A helical surface that mixes positive charge with exposed hydrocarbon poses a double problem: a binder has to cover the greasy side chains without stranding the lysines and arginine beside them. The site here belongs to a FaeA/PapI family transcriptional regulator from Escherichia, and the binder is a nanobody.

Target sequence: MKKNHSLIVRFLIAKKNIGVDNVSTREIADSIELTIYQARQQLEYLCQYGVVERISTERGRPTMWRIPC

Starting nanobody: QVQLVESGGGSVQAGGSLRLSCAASGYIYSVRVLGWFRQAPGKEREGVAALRISDGRTYYADSVKGRFTVSLDNAKNTVYLQMNSLKPEDTALYYCAAAILVEGGRIDEDLVLYWGQGTQVTVSA

Predicted structure:
Amino acid sequence: MKKNHSLIVRFLIAKKNIGVDNVSTREIADSIELTIYQARQQLEYLCQYGVVERISTERGRPTMWRIPC
Amino acid sequence: QVQLVESGGGSVQAGGSLRLSCAASGYIYSVRVLGWFRQAPGKEREGVAALRISDGRTYYADSVKGRFTVSLDNAKNTVYLQMNSLKPEDTALYYCAAAILVEGGRIDEDLVLYWGQGTQVTVSA
């Protein structure tokens, strides 16, 4: 479970390094072989502690996540 | 990339003191905690001390409380481990670690993003 936290963070750092700041829950889930539900639980936990930020999107758009600056 | 470089290891008699240093360089995205782990020959690596960067709160393994102190010099991006009253059982390879969280009063190895190469501490009886 905690290994998934570090994998998510490493994935987001890698995306930020190539200029992609905002990443969907779906893409994160796919990258570390989790269900969308599992990935969301991990991301909500990380967000609660300020490790990642949830990006509010317009109605009908998927939730995005990023590493805070 | 983040690099962690430890120094200050060496040999000392029981009852002696050593100060380990860990200089951090590069980007430290999502690092919230700096700390120290150690691994004695034939044993699993264990957390020794941790410092939460946001408020400076410190956490210690029971085996080192009162003897070891972790501290951070923000100006130098360097975390220290002051080790006093050293015992032969403190002999180990000491690793600096940069992690995303402290949970349950300790760093889980699975939450470590970056490791140093390790510095040897040997304590003679």

All structures and binding effects below are computed, and none is measured. Numbering is sequential along each chain and follows no antibody scheme.

The starting design, the first baseline, lays CDR3 along the target's helix from Lys2 to Arg10 and across Tyr45, Tyr49 and Val51, with CDR1 alongside. Each step makes replacements in the nanobody and is compared with the best design so far.

Step 1 combines Tyr29Trp, Glu103Gln and Asp108Trp, and is predicted to bind worse. The model cannot place it reliably. In CDR1, Tyr29 had rested on the target's Ile13, Lys16 and Ile67, while both CDR3 acids formed salt bridges with its Lys2. Losing those charges is a plausible cause.

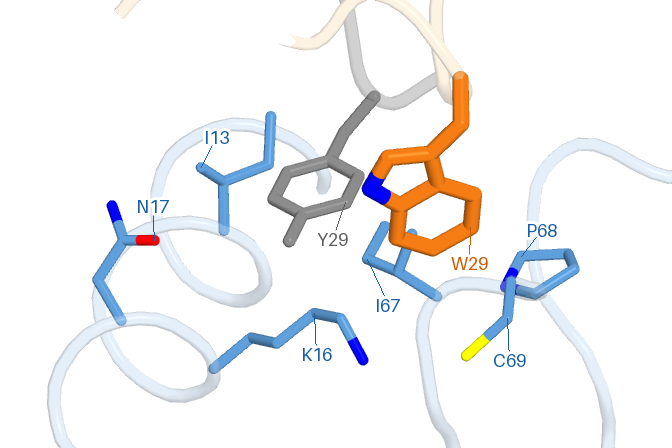
Tyr29Trp laid onto the earlier pose near Ile13, Lys16 and Ile67, with the old side chain gray, the new one orange and target residues blue. Here and below, any dashes link polar atoms that lie close in one sampled model; the description keeps to bonds found in a majority of the models.

With Ile100Phe and Glu103Ser, step 2 is less likely to bind by the model, and its pose is uncertain. Ile100 in CDR3 had fitted against the target's His5, Ser6, Val9 and Val51. A ring may fit less well there, and a short, neutral serine cannot reproduce glutamate's salt bridge.

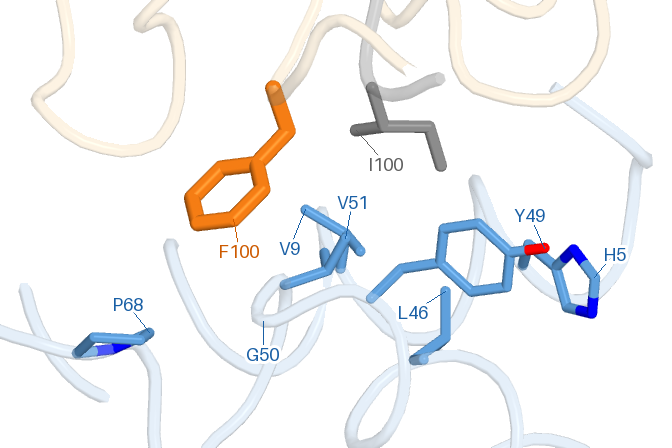
Ile100Phe near the target's His5, Val9 and Val51.

Arg32Asn and Val102Leu, in step 3, leave predicted binding about the same. Arg32 in CDR1 gives up a hydrogen bond to the backbone of target Gly50, and the shorter asparagine only grazes Val51, so that bond seems dispensable. Neither side chain at CDR3 position 102 makes steady contact.

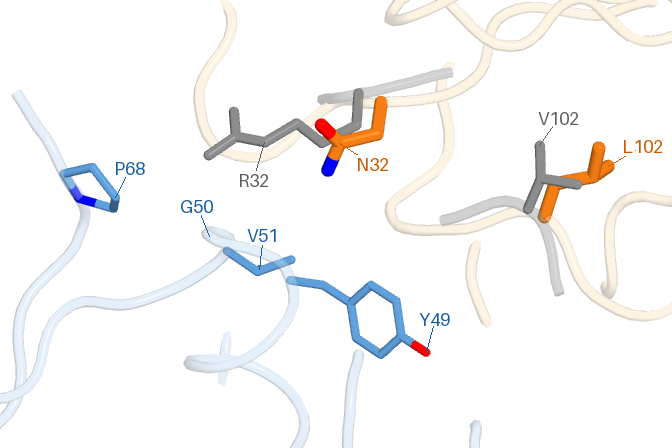
Arg32Asn and Val102Leu beside the target's Tyr49, Gly50 and Val51.

Step 4 brings Arg32Lys, Asp108Val and Tyr114Ser, and predicted binding worsens. No dependable pose emerges. Since Arg32 appears replaceable and Tyr114 only brushed the target's Arg10 and Ile13, suspicion falls on valine's inability to pair with Lys2.

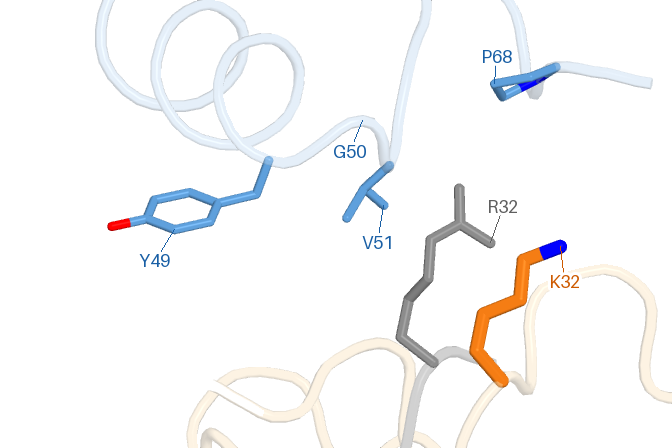
Arg32Lys near the target's Gly50 and Val51.

Leu101Trp with Leu113Gln makes step 5 less likely to bind, by the model, which finds no settled placement. Of these CDR3 leucines, Leu101 had lain on the target's Tyr45, Tyr49 and Val51, and Leu113 on Ser6, Val9 and Arg10. Added bulk at the first or polarity at the second could spoil that packing.

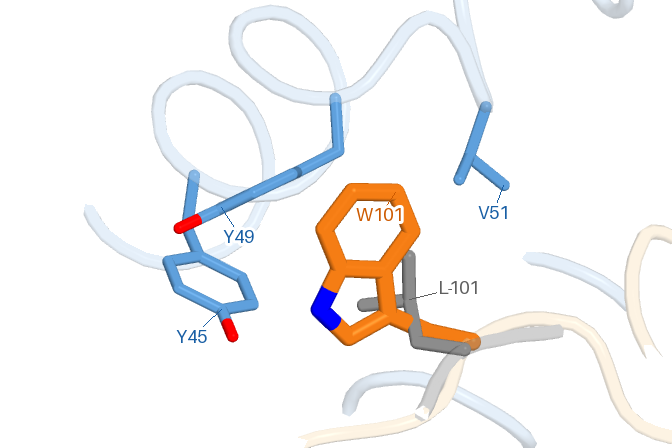
Leu101Trp superimposed on the earlier pose, by the target's Tyr45, Tyr49 and Val51.

Step 6, Ser30Gly with Arg32Gln, is predicted to bind better and becomes the baseline. Glutamine hydrogen-bonds to the target backbone at Tyr49 as well as Gly50, while position 30 stays at the fringe and Leu101 loses its packing on target Tyr45. The neutral amide may suit this backbone, though glycine could also help by relaxing CDR1.

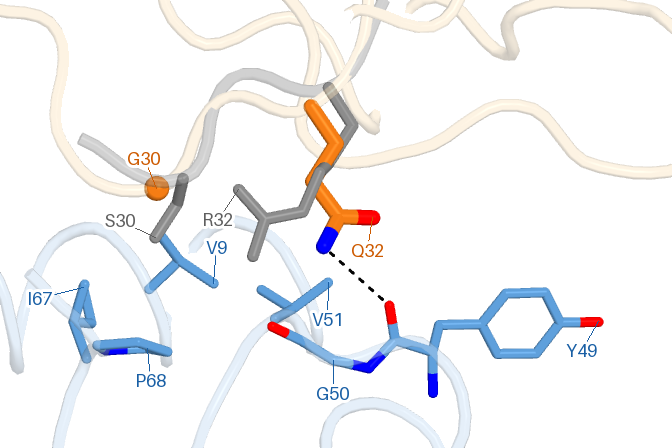
Arg32Gln and Ser30Gly with the target's Val9, Tyr49, Gly50 and Val51.

Gly30Val and Leu113Asp follow in step 7, which is predicted to bind far worse and cannot be placed with confidence. Gly30 had little contact to lose. Aspartate might look a natural partner for target Arg10, but leucine had been packing against that residue, and a carboxylate is a poor substitute for hydrocarbon.

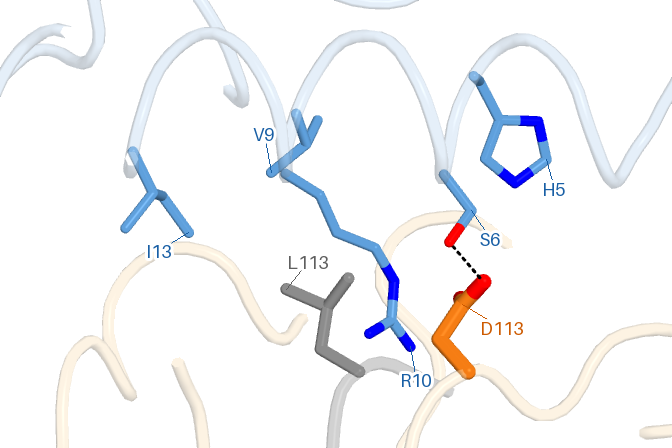
Leu113Asp near the target's Ser6, Val9 and Arg10.

For step 8, Gln32Lys, Asp110Arg and Leu111Ala, the model makes binding far less likely, leaving the pose unresolved. Asp110 and Leu111 in CDR3 had both leaned on target Lys2, and Leu111 also on His5. Arginine probably meets repulsion there, alanine covers less surface, and lysine replaces the amide that bonded to the target backbone.

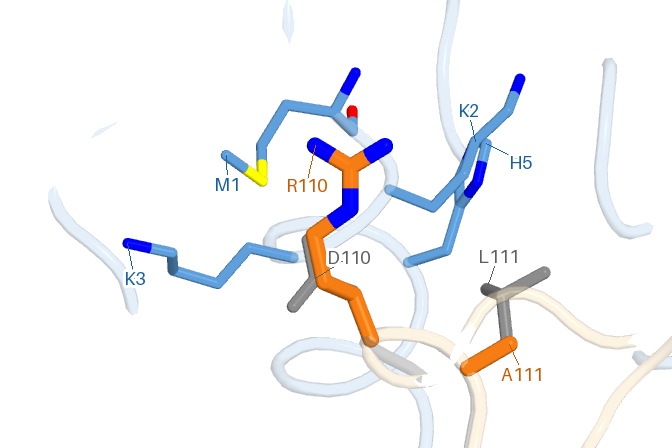
Asp110Arg and Leu111Ala on the earlier pose, near the target's Lys2, Lys3 and His5.

Step 9 tries Tyr29Pro and Gly104Lys, with little change in predicted binding, so the baseline stands. Proline keeps target Ile13 but releases Lys16 and Ile67, and the nanobody's Tyr27 gains a hydrogen bond to the backbone of target Pro68. Position 104 in CDR3 has no lasting contact either way. The ring at 29 appears optional.

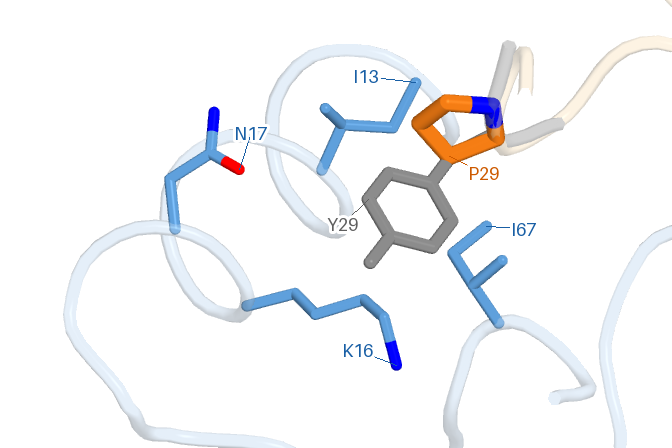
Tyr29Pro by the target's Ile13, Lys16 and Ile67.

Pairing Tyr29Pro with Leu111His, step 10 is predicted to bind far better, and both are carried forward. Histidine keeps leucine's packing on the target's Lys2 and His5 and adds a hydrogen bond to His5. Asp108 regains its salt bridge to Lys2, and Ile100 shifts toward His5 from Ser6 and Val51. Because proline brought no clear gain in step 9, histidine is the likelier source, its ring offering both a flat face and polar nitrogens.

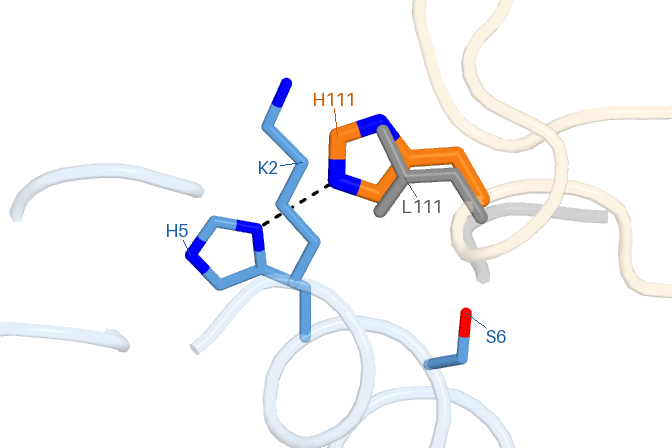
Leu111His against the target's Lys2, His5 and Ser6.

Step 11 makes Pro29Ser, Ile100Ala and Tyr114Phe, and binding becomes far less likely by the model. Alanine reaches target Val51 but no longer covers His5 or Val9, and positions 29 and 114 make only glancing contact. Glu103 and Asp108 both lose their salt bridges to target Lys2, suggesting that a smaller residue at 100 may unseat the wider loop.

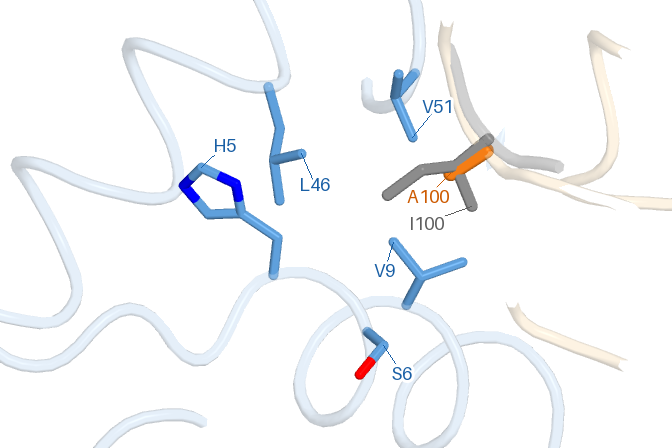
Ile100Ala among the target's His5, Val9 and Val51.

Pro29Tyr, Gln32Asn and His111Leu give step 12 a far worse binding prediction. Tyrosine recovers target Lys16, but asparagine drops the bond to the Tyr49 backbone, and leucine packs on Lys2 and His5 without hydrogen bonding. This largely undoes step 10 and again points to histidine, without isolating it.

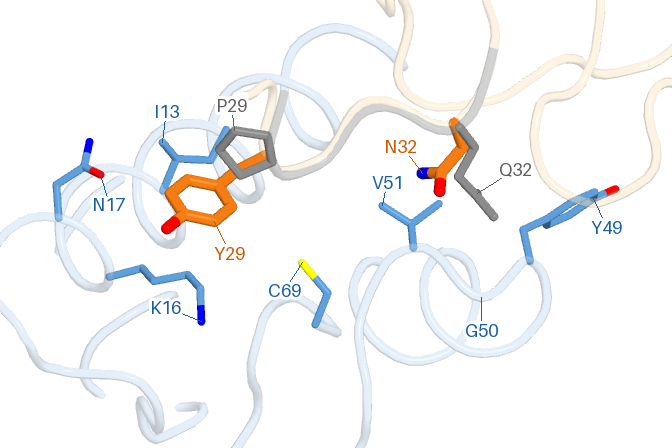
Pro29Tyr and Gln32Asn near the target's Ile13, Lys16, Tyr49 and Val51.

In step 13, Leu101Phe, Val112Pro and Leu113Trp are together predicted to bind far worse, with no trustworthy pose. Larger rings replace both packing leucines. Proline also constrains the main chain where Val112 and Leu113 had hydrogen-bonded to target Arg10. Any of these could be responsible.

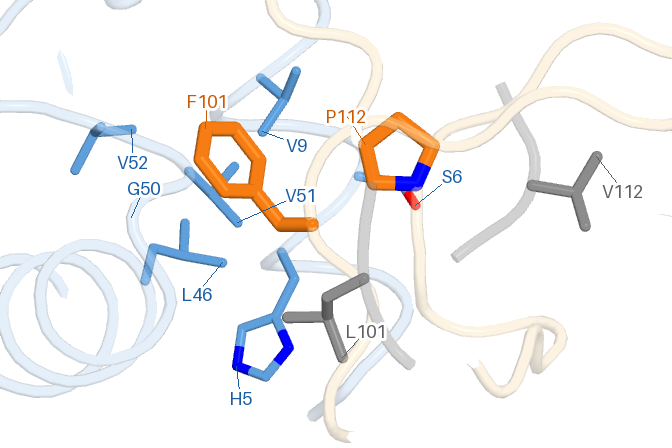
Leu101Phe and Val112Pro overlaid on the earlier pose, with the target's His5, Val9 and Val51.

The model rates step 14, His111Lys with Leu113Ile, far less likely to bind, and its position is unclear. Lysine puts positive charge beside target Lys2 in place of the ring that bonded to His5. Isoleucine remains nonpolar but branches nearer the backbone, which might disturb the bond to Arg10.

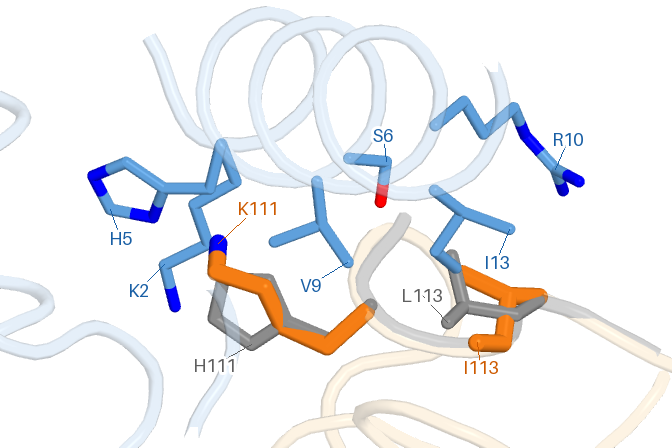
Leu113Ile and His111Lys on the earlier pose, along the target's Lys2, His5, Ser6 and Arg10.

Predicted binding is far worse for step 15, which combines Asp108Gly, Asp110Asn and Leu113Tyr. No firm arrangement is found. Asp108 had paired with target Lys2 and Asp110 had lain against Lys2 and Lys3, so neutralizing them probably weakens attraction, while tyrosine may crowd the helix.

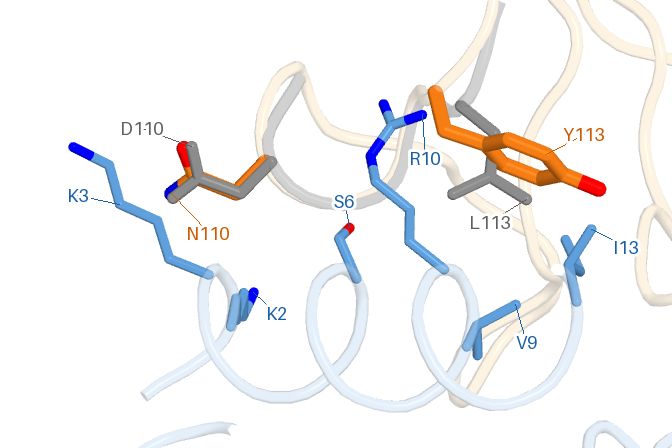
Leu113Tyr and Asp110Asn mapped onto the earlier pose, near the target's Lys2, Lys3 and Arg10.

Step 16 joins Glu103Gln to Leu113Asp and is predicted to bind far worse, again without a reliable placement. Glutamine could in principle still bond to target Tyr45, but cannot form a salt bridge with Lys2. Moving the negative charge to leucine's packing position apparently does not compensate.

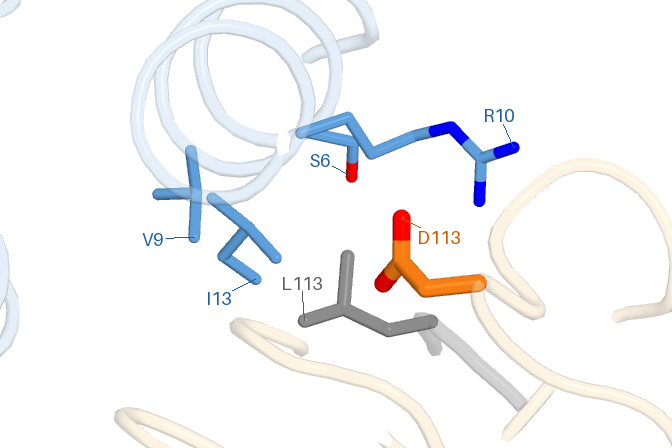
Leu113Asp facing the target's Ser6, Val9, Arg10 and Ile13.

With Tyr27His, Gln32Asn and Val102Ile, step 17 is more likely to bind, by the model, and becomes the baseline. Position 27 loses its faint touch on the target's Pro68 and Cys69, Asn32 gives up the Tyr49 backbone bond, and Ile102 merely skims Tyr49. Elsewhere, Glu103 gains packing on target Tyr49 and Pro29 leaves Ile13. These contacts do not readily explain the gain.

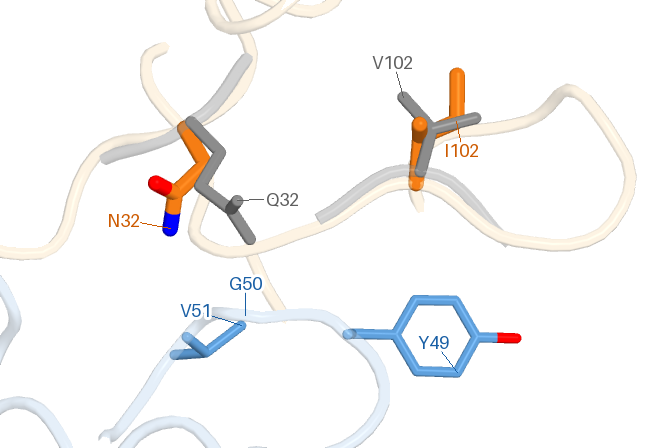
Gln32Asn and Val102Ile next to the target's Tyr49, Gly50 and Val51.

Ile100Phe and Leu113Gln, in step 18, make predicted binding far worse. Phenylalanine touches more of the target, adding Ser6 and Val51, but glutamine loses leucine's packing and the backbone bond to Arg10. Asp110 also loses its backbone bond to target Ser6. Wider contact at 100 seems not to make up for a loop loosened from the helix.

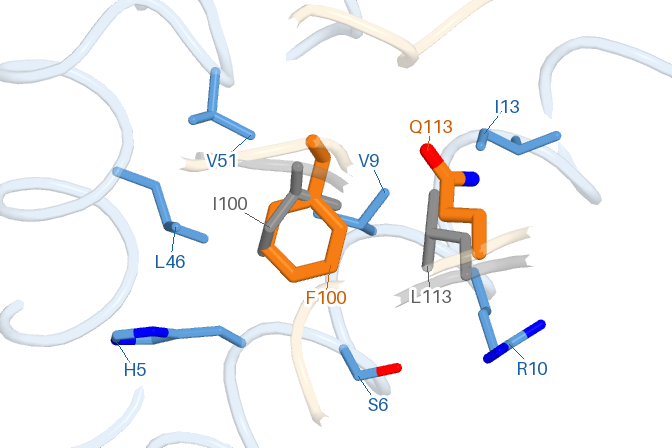
Ile100Phe and Leu113Gln with the target's His5, Ser6, Val9 and Arg10.

The best design overall is that of step 17, carrying Tyr27His, Tyr29Pro, Ser30Gly, Arg32Asn, Val102Ile and Leu111His. It is predicted to bind far better than the start, with a confidently modelled interface.

Final nanobody: QVQLVESGGGSVQAGGSLRLSCAASGHIPGVNVLGWFRQAPGKEREGVAALRISDGRTYYADSVKGRFTVSLDNAKNTVYLQMNSLKPEDTALYYCAAAILIEGGRIDEDHVLYWGQGTQVTVSA

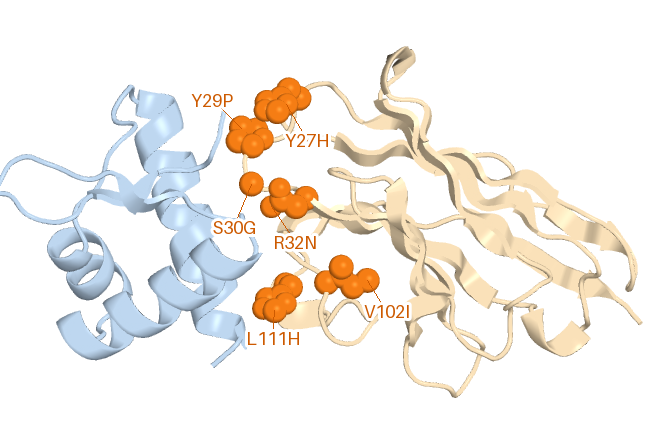
The final complex, with the target pale blue, the nanobody pale orange and side chains that differ from the start as orange spheres.

The predictions favor an interface carried by CDR3. They favor acids at 103 and 108 to pair with target Lys2, Asp110 beside Lys2 and Lys3, and histidine at 111 to pack against and hydrogen-bond with His5. Medium-sized aliphatic side chains suit the rest: Ile100 on the target's His5 and Val9, Leu101 on Tyr49 and Val51, and Leu113 on Ser6 and Arg10. The backbone bonds from 110 to Ser6 and from 113 to Arg10 appear worth preserving, while CDR1 and position 102 tolerate more variety.

The predictions disfavor removing the acids, placing positive charge near target Lys2, shrinking Ile100, putting aromatic rings at 100 or 101, and replacing Leu113 with any residue tried. Every replacement came with others, so these preferences are inferred from recurring patterns.